The target is GTP cyclohydrolase I from a marine metagenome.

Target sequence: MIIEKNISIRSHCEHHMAPIIGFAHVAYIPSKKVVGLSKLARVVEAFSKRLQTQERLTMQIAKTIMDVLQPRGVAVTIDAIHHCMTNRGIKKERATTITNYFLGAFKEDLSFQNRYLRYINKD

Starting minibinder sequence: GYRRHMRRYRRLQQAVADMGDMDEIIRELRRLLREARNPRLRRKIRALIDLAQTTKRVKADLANN

Computed backbone of the complex, before any changes:
């Protein structure tokens, strides 16, 4: 599997217009096509530069990679802080929100999923 | 009316998610935008057009090597 870790994310929540800031991790198991490292980062950036939900952003990246590269599997993780501007006493959140989207081998075989999760959580 | 327009929007939203024909989806979204009157729905339609255009560009860039 090929993993690009810690791709910077700066997006905006479509509901509150607040920043979504964090990191994306993108992995695929190549079949016939391998792409340059900058291309995965550009996919993430392109979908991030618009109003989003984190769940949708995660899914869009994964489905695009699957559609174009036709890999054996795709895994995408986003770990981000949502800068919510709620006025009802909830002002600042330090928590991150983690979303995952798994396709192909990562969805069907927990050994690939577990290996991927170990790599992205390595520190 | 609004309910019919929202059902068409949801169908086109799913078509984008399913990696359908982005040119045809954009054409249908533009038609729906001309018909829709609800401001919130109009914003959703414009955002989905932007997403479909972004998806088209990203797929072309990723495939171009």
């Amino acid at each position: 599997m090929i993993i690009e870790k810690n791709i910077s994310i700066r997006s905006h929540c479509e509901h509150h217009m607040a920043p979504i800031i964090g990191f994306a991790h993108v992995a695929y198991i190549p079949s016939k096509k391998v792409v340059g490292l900058s291309k995965l980062a550009r996919v993430v950036e392109a979908f991030s530069k618009r109003l989003q939900t984190q769940e949708r952003l995660t899914m869009q990246i994964a489905k695009t990679i699957m559609d174009v590269l036709q890999p054996r599997g795709v895994a995408v993780t986003i770990d981000a802080i949502h800068h919510c501007m709620t006025n009802r006493g909830i002002k600042k959140e330090r928590a991150t929100t983690i979303t995952n989207y798994f396709l192909g081998a990562f969805k069907e075989d927990l050994s690939f999923q577990n290996r991927y999760l170990r790599y992205i959580n390595k520190d | 009316g609004y309910r019919r327009h929202m059902r068409r929007y949801r169908r086109l939203q799913q078509a984008v998610a399913d990696m359908g024909d982005m040119d045809e989806i954009i054409r249908e979204l533009r038609r729906l935008l001309r018909e829709a009157r609800n401001p919130r729905l109009r914003r959703k339609i414009r955002a989905l057009i932007d997403l479909a255009q972004t998806t088209k560009r990203v797929k072309a860039d990723l495939a171009n090597n």

All structures and binding effects described here were computed, and confirming them would take experiments.

## Step 1: A17R/D61K/L62T

With A17R/D61K/L62T, predicted affinity fell sharply, and the starting design remained the reference. Binder Leu62, in helix 3, had nestled among target Val35, Lys39, Val43, Ile65, Val68 and Leu69, while Ala17 and Asp61 had made backbone hydrogen bonds to target Lys63 and Lys39. The variant could not be placed reliably. Weaker hydrophobic packing and new positive charges near lysines were both plausible causes.

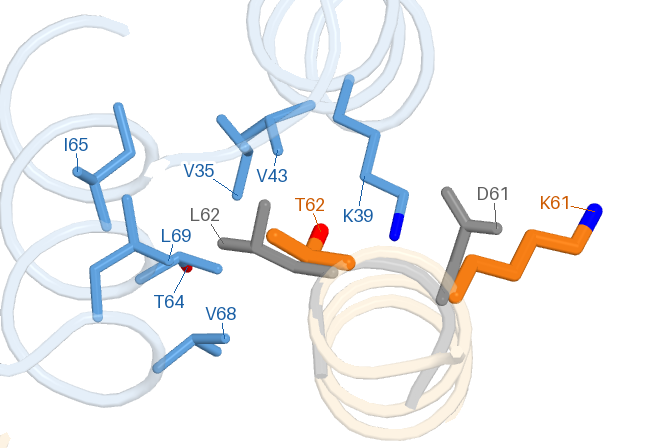
L62T and D61K with target Val35, Lys39, Val43 and Ile65, showing old side chains in gray, new ones in orange and target residues in blue. Dashes in these pictures mark polar contacts in a single prediction; the text follows the consensus of the predictions, so the two can differ.

## Step 2: A17M/M19F/L51Y

Once the binder acquired A17M/M19F/L51Y, the modelled complex was much less stable. Met17 added packing against target Arg56 and Met59, and Phe19 kept the same partners. Tyr51, however, gave up leucine's contacts with target Phe47 and Arg50 and reached toward Arg56. Binder Thr55 also lost Phe47, suggesting that helix 3 sat less well.

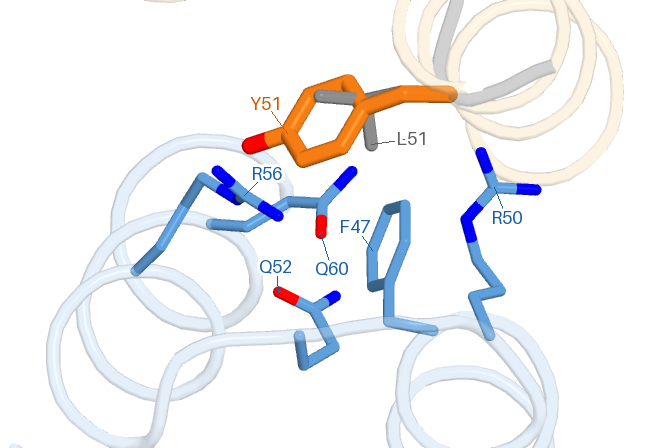
L51Y with target Phe47, Arg50, Arg56 and Gln60.

## Step 3: D50Q/L62E

For D50Q/L62E, predicted binding suffered severely. Binder Asp50 had formed a salt bridge with target Arg50, and Leu62 had filled a largely nonpolar pocket. No dependable binding arrangement emerged. Burying glutamate in that pocket would probably be costly, although the mutations were not separated.

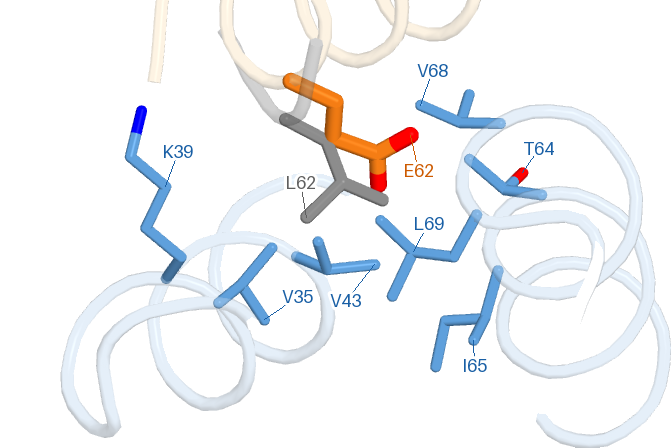
L62E, overlaid on the reference's pose, with target Val35, Val43, Ile65, Val68 and Leu69.

## Step 4: M19Q/D50Q

M19Q/D50Q brought a clear gain in predicted binding and became the reference. In the binder's loop, Gln19 kept methionine's packing against target Lys63 and Asp67 and added a hydrogen bond to Thr64. Gln50 traded the salt bridge to target Arg50 for a hydrogen bond. Binder Lys44 also paired with target Glu14, and Thr55 hydrogen-bonded to target Gln60. Since D50Q was tolerated here, L62E became the likelier cause of step 3's loss.

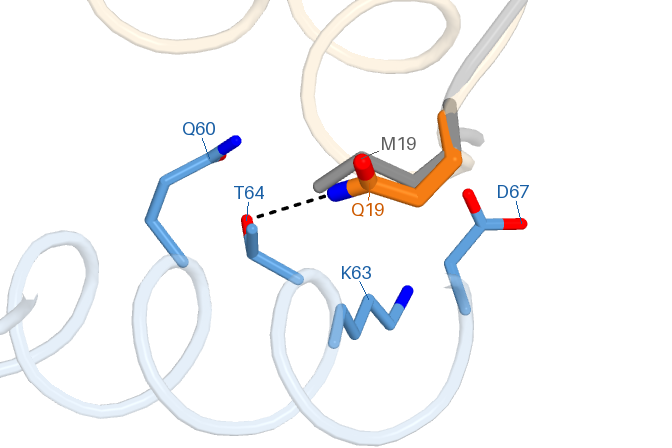
M19Q with target Lys63, Thr64 and Asp67.

## Step 5: Q19Y/K59I/D61L

Q19Y/K59I/D61L was evaluated, and the prediction was unfavorable. Tyr19 still hydrogen-bonded to target Thr64, and Leu61 packed against target Lys39, Arg42 and Val43. Ile59, however, could not keep lysine's salt bridge to target Asp67, and the bridges from binder Asp18 and Lys44 also disappeared. The added packing apparently did not repay these losses.

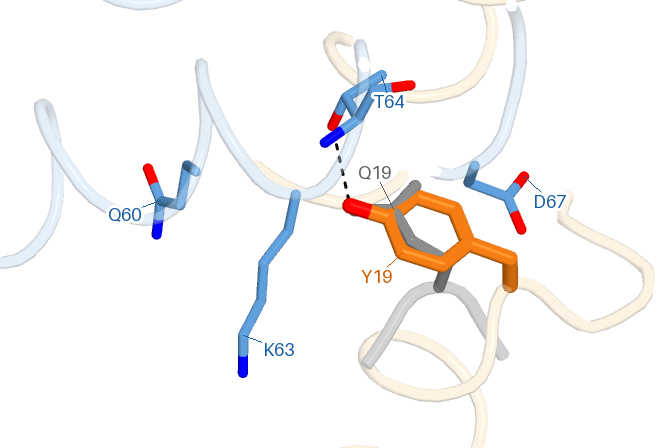
Q19Y with target Lys63, Thr64 and Asp67.

## Step 6: T55I

With T55I, predicted affinity dropped steeply. Isoleucine still touched target Phe47 but lacked threonine's hydrogen bond to Gln60, and the salt bridges from binder Asp18 and Lys44 were lost. A bulkier side chain on this face of helix 3 may have shifted the binder.

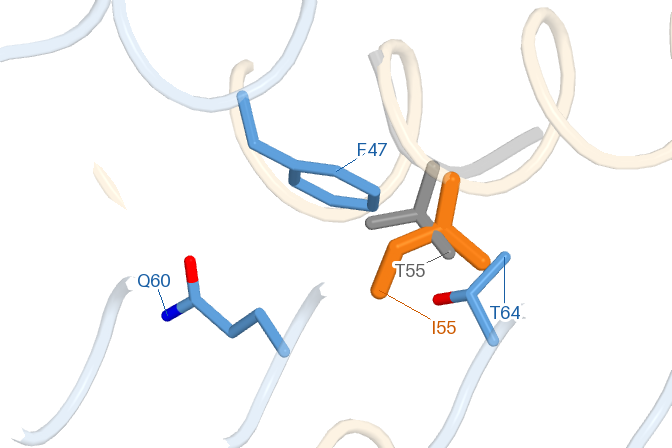
T55I with target Phe47, Gln60 and Thr64.

## Step 7: K59R

When the binder acquired K59R, the modelled complex became more stable, and the mutation was carried forward. Like lysine, arginine formed a salt bridge with target Asp67 and lay against Val68. Its broad guanidinium group may have engaged the carboxylate better, though the contacts alone did not explain the gain.

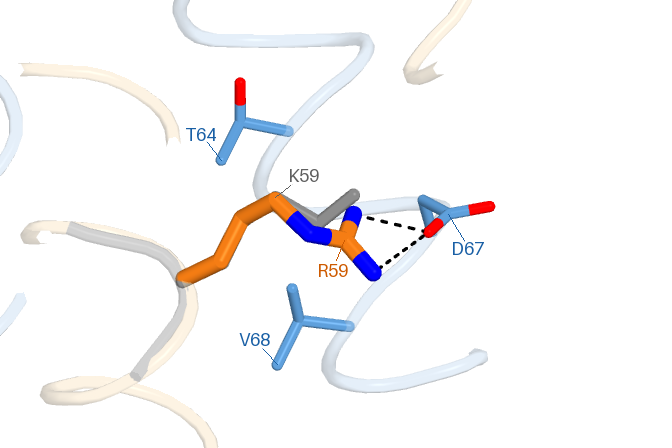
K59R with target Asp67 and Val68.

## Step 8: Q50D

In the case of Q50D, predicted binding suffered greatly. Binder Gln50 had only grazed target Arg50 in the reference, and aspartate restored the salt bridge. However, binder Arg57 now lay close to that same arginine, and binder Gln13 lost a hydrogen bond to target Arg56. Repulsion between the arginines may have helped outweigh the bridge.

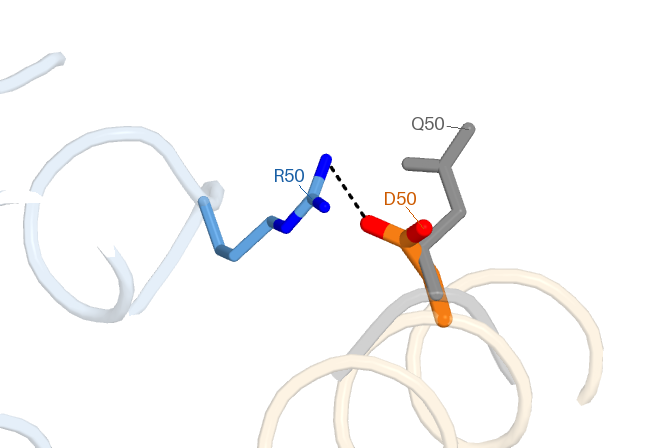
Q50D with target Arg50.

## Step 9: G1D/A17L/T55S

G1D/A17L/T55S yielded a clear gain in computed binding and became the reference. In helix 1, Leu17 packed against target Met59, Gln60 and Lys63, which alanine had only brushed, making it a likely contributor. Position 1 made no lasting contact before or after. Ser55 kept target Phe47 but lost the hydrogen bond to Gln60, suggesting that isoleucine's bulk had mattered more in step 6 than that bond.

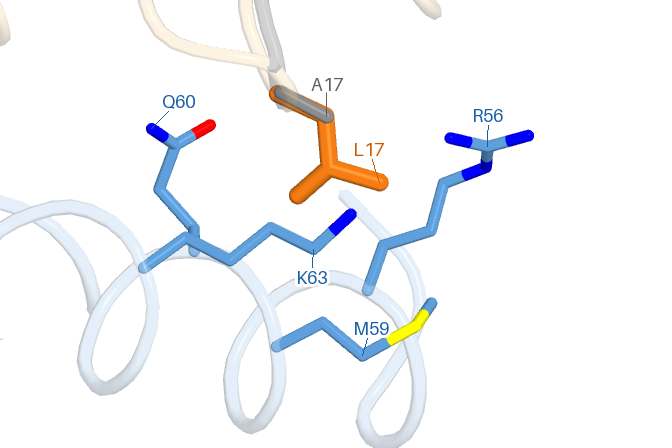
A17L with target Met59, Gln60 and Lys63.

## Step 10: L17A/Q19M/R59K

L17A/Q19M/R59K was assessed, and the prediction was strongly unfavorable. Ala17 lost leucine's packing against target Gln60 and Lys63, despite regaining a backbone hydrogen bond. Met19 lost the hydrogen bond to target Thr64 and contact with Asp67, while Lys59 kept arginine's partners. These reversions agreed with the earlier gains without revealing each one's share.

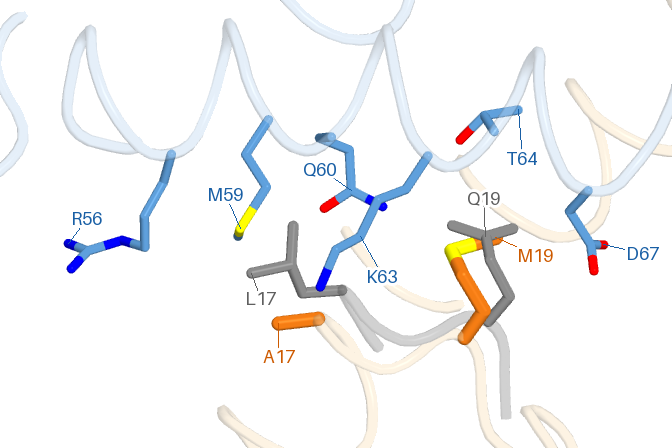
Q19M and L17A with target Met59, Gln60, Lys63, Thr64 and Asp67.

## Step 11: A47S

With A47S, predicted affinity was essentially maintained, and the reference stood. Binder Ala47, in helix 3, had rested against target Leu51, whereas the more polar serine only skimmed it. This contact appeared to contribute little.

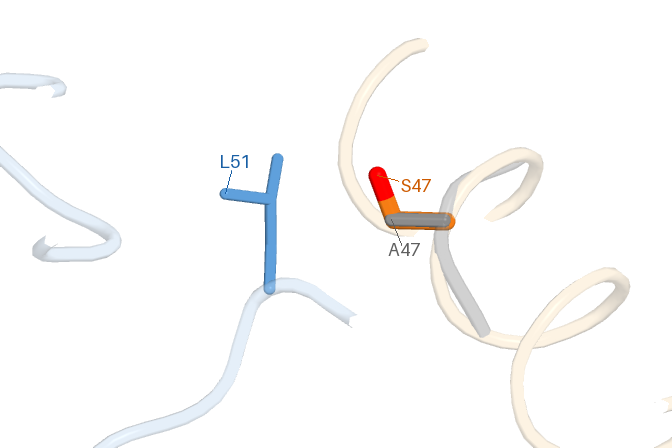
A47S with target Leu51.

## Step 12: V16L

After the binder acquired V16L, the modelled complex was about as stable as before, and the mutation was not kept. Both side chains in helix 1 made only glancing contact with target Gln60. The salt bridge from binder Lys44 to target Glu14 vanished without evident cost.

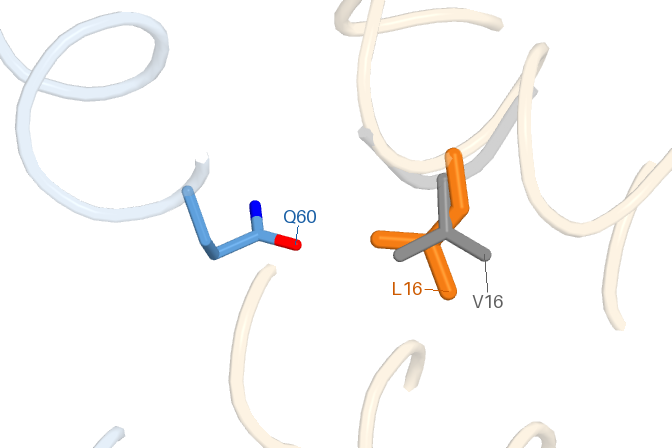
V16L with target Gln60.

## Step 13: Q19N/A63P

For Q19N/A63P, predicted binding suffered heavily. The shorter Asn19 lost the hydrogen bond to target Thr64 and scarcely reached Lys63 or Asp67. Binder position 63 had little contact either way, but proline may have distorted the end of helix 3, where Asp61 lost a salt bridge to target Arg42 and Leu62 lost target Ile65.

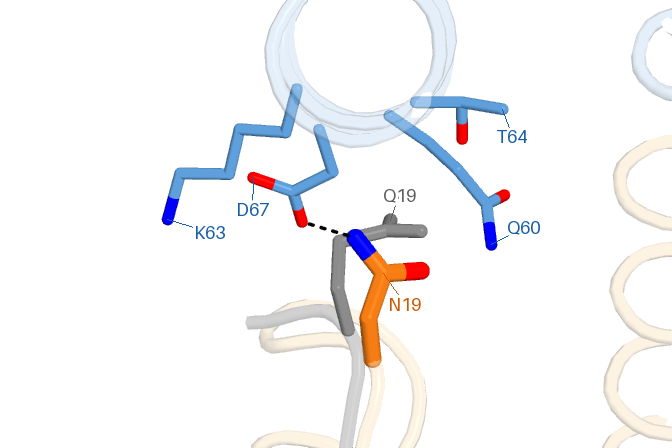
Q19N with target Lys63, Thr64 and Asp67.

## Step 14: Q14F/T54S

Q14F/T54S produced a loss in predicted binding. Binder Gln14 had lightly touched target Arg56 and Lys63, and phenylalanine found no stable partner. Ser54 hydrogen-bonded to target Arg50 but gave up threonine's packing against Ala46, Phe47 and Arg50. The missing methyl group was a plausible cause.

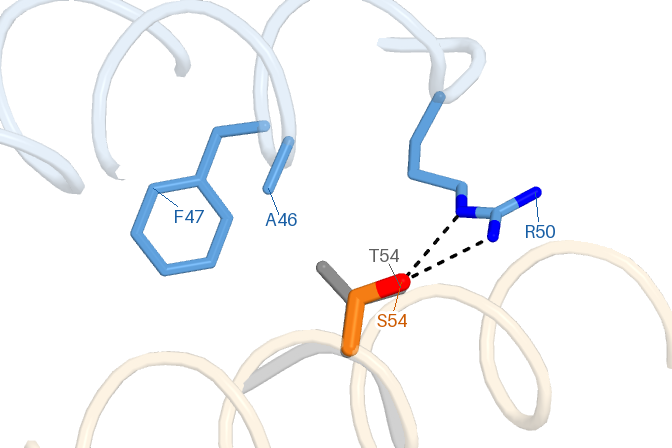
T54S with target Ala46, Phe47 and Arg50.

## Step 15: N64A

N64A was evaluated, and the prediction was neutral, leaving the reference unchanged. Near the binder's C-terminus, asparagine had been at the fringe of target Lys39. Alanine made a backbone hydrogen bond to it, which apparently added little.

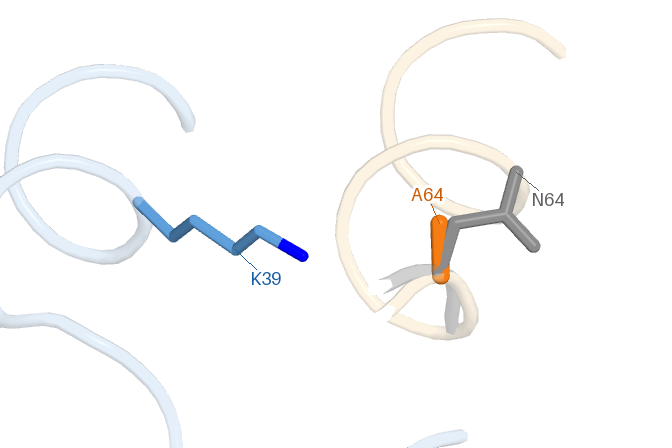
N64A with target Lys39.

## Step 16: Q19S/L62N

With Q19S/L62N, predicted affinity worsened drastically, and no trustworthy complex was obtained. Serine was probably too short to replace Gln19 against target Lys63, Thr64 and Asp67, and asparagine too polar for the pocket that had held Leu62. Every variant with a polar residue at binder position 62 had this result, though each carried other mutations.

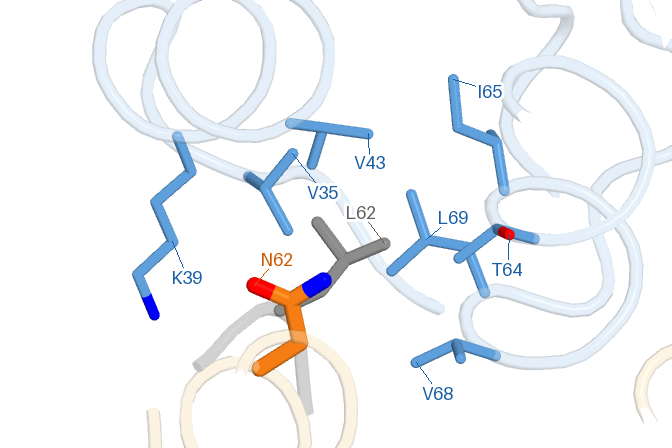
L62N, overlaid on the reference's pose, with target Val35, Val43, Ile65, Val68 and Leu69.

## Final design

The best design came from step 9 and carried G1D/A17L/M19Q/D50Q/T55S/K59R. It had a confidently modelled interface and was predicted to bind far better than the starting design.

Final sequence: DYRRHMRRYRRLQQAVLDQGDMDEIIRELRRLLREARNPRLRRKIRALIQLAQTSKRVRADLANN

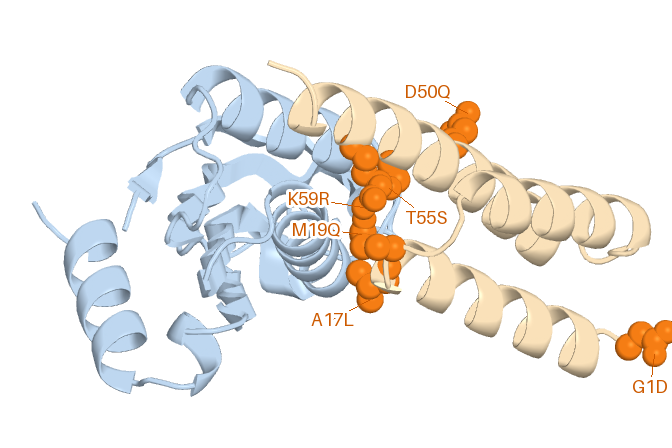
The final complex, with the target in pale blue, the binder in pale orange and the side chains changed from the start as orange spheres.

The predictions favored a largely hydrophobic face on binder helix 3, with Leu62 in the pocket of target Val35, Val43, Ile65, Val68 and Leu69, and with Leu51, Thr54 and Val58 around target Phe47. Beside them, binder position 55 suited a small residue such as serine or threonine. The better designs also placed Leu17 against target Met59, Gln60 and Lys63, and used Gln19 to combine packing with a hydrogen bond to target Thr64.

Among charge-related choices, the predictions preferred arginine to lysine at binder position 59, opposite target Asp67, and neutral glutamine to aspartate at position 50, opposite target Arg50. Binder Asp18 and Asp61 paired with target Lys63 and Arg42. Conservative changes at binder positions 16, 47 and 64 mattered little.

The clearest substitutions to avoid were isoleucine at binder position 55 and aspartate at 50, each tested alone. Polar residues at 62, tyrosine at 51, serine at 54, shorter side chains at 19 and proline at 63 were also disfavored, but only on evidence from combined mutations.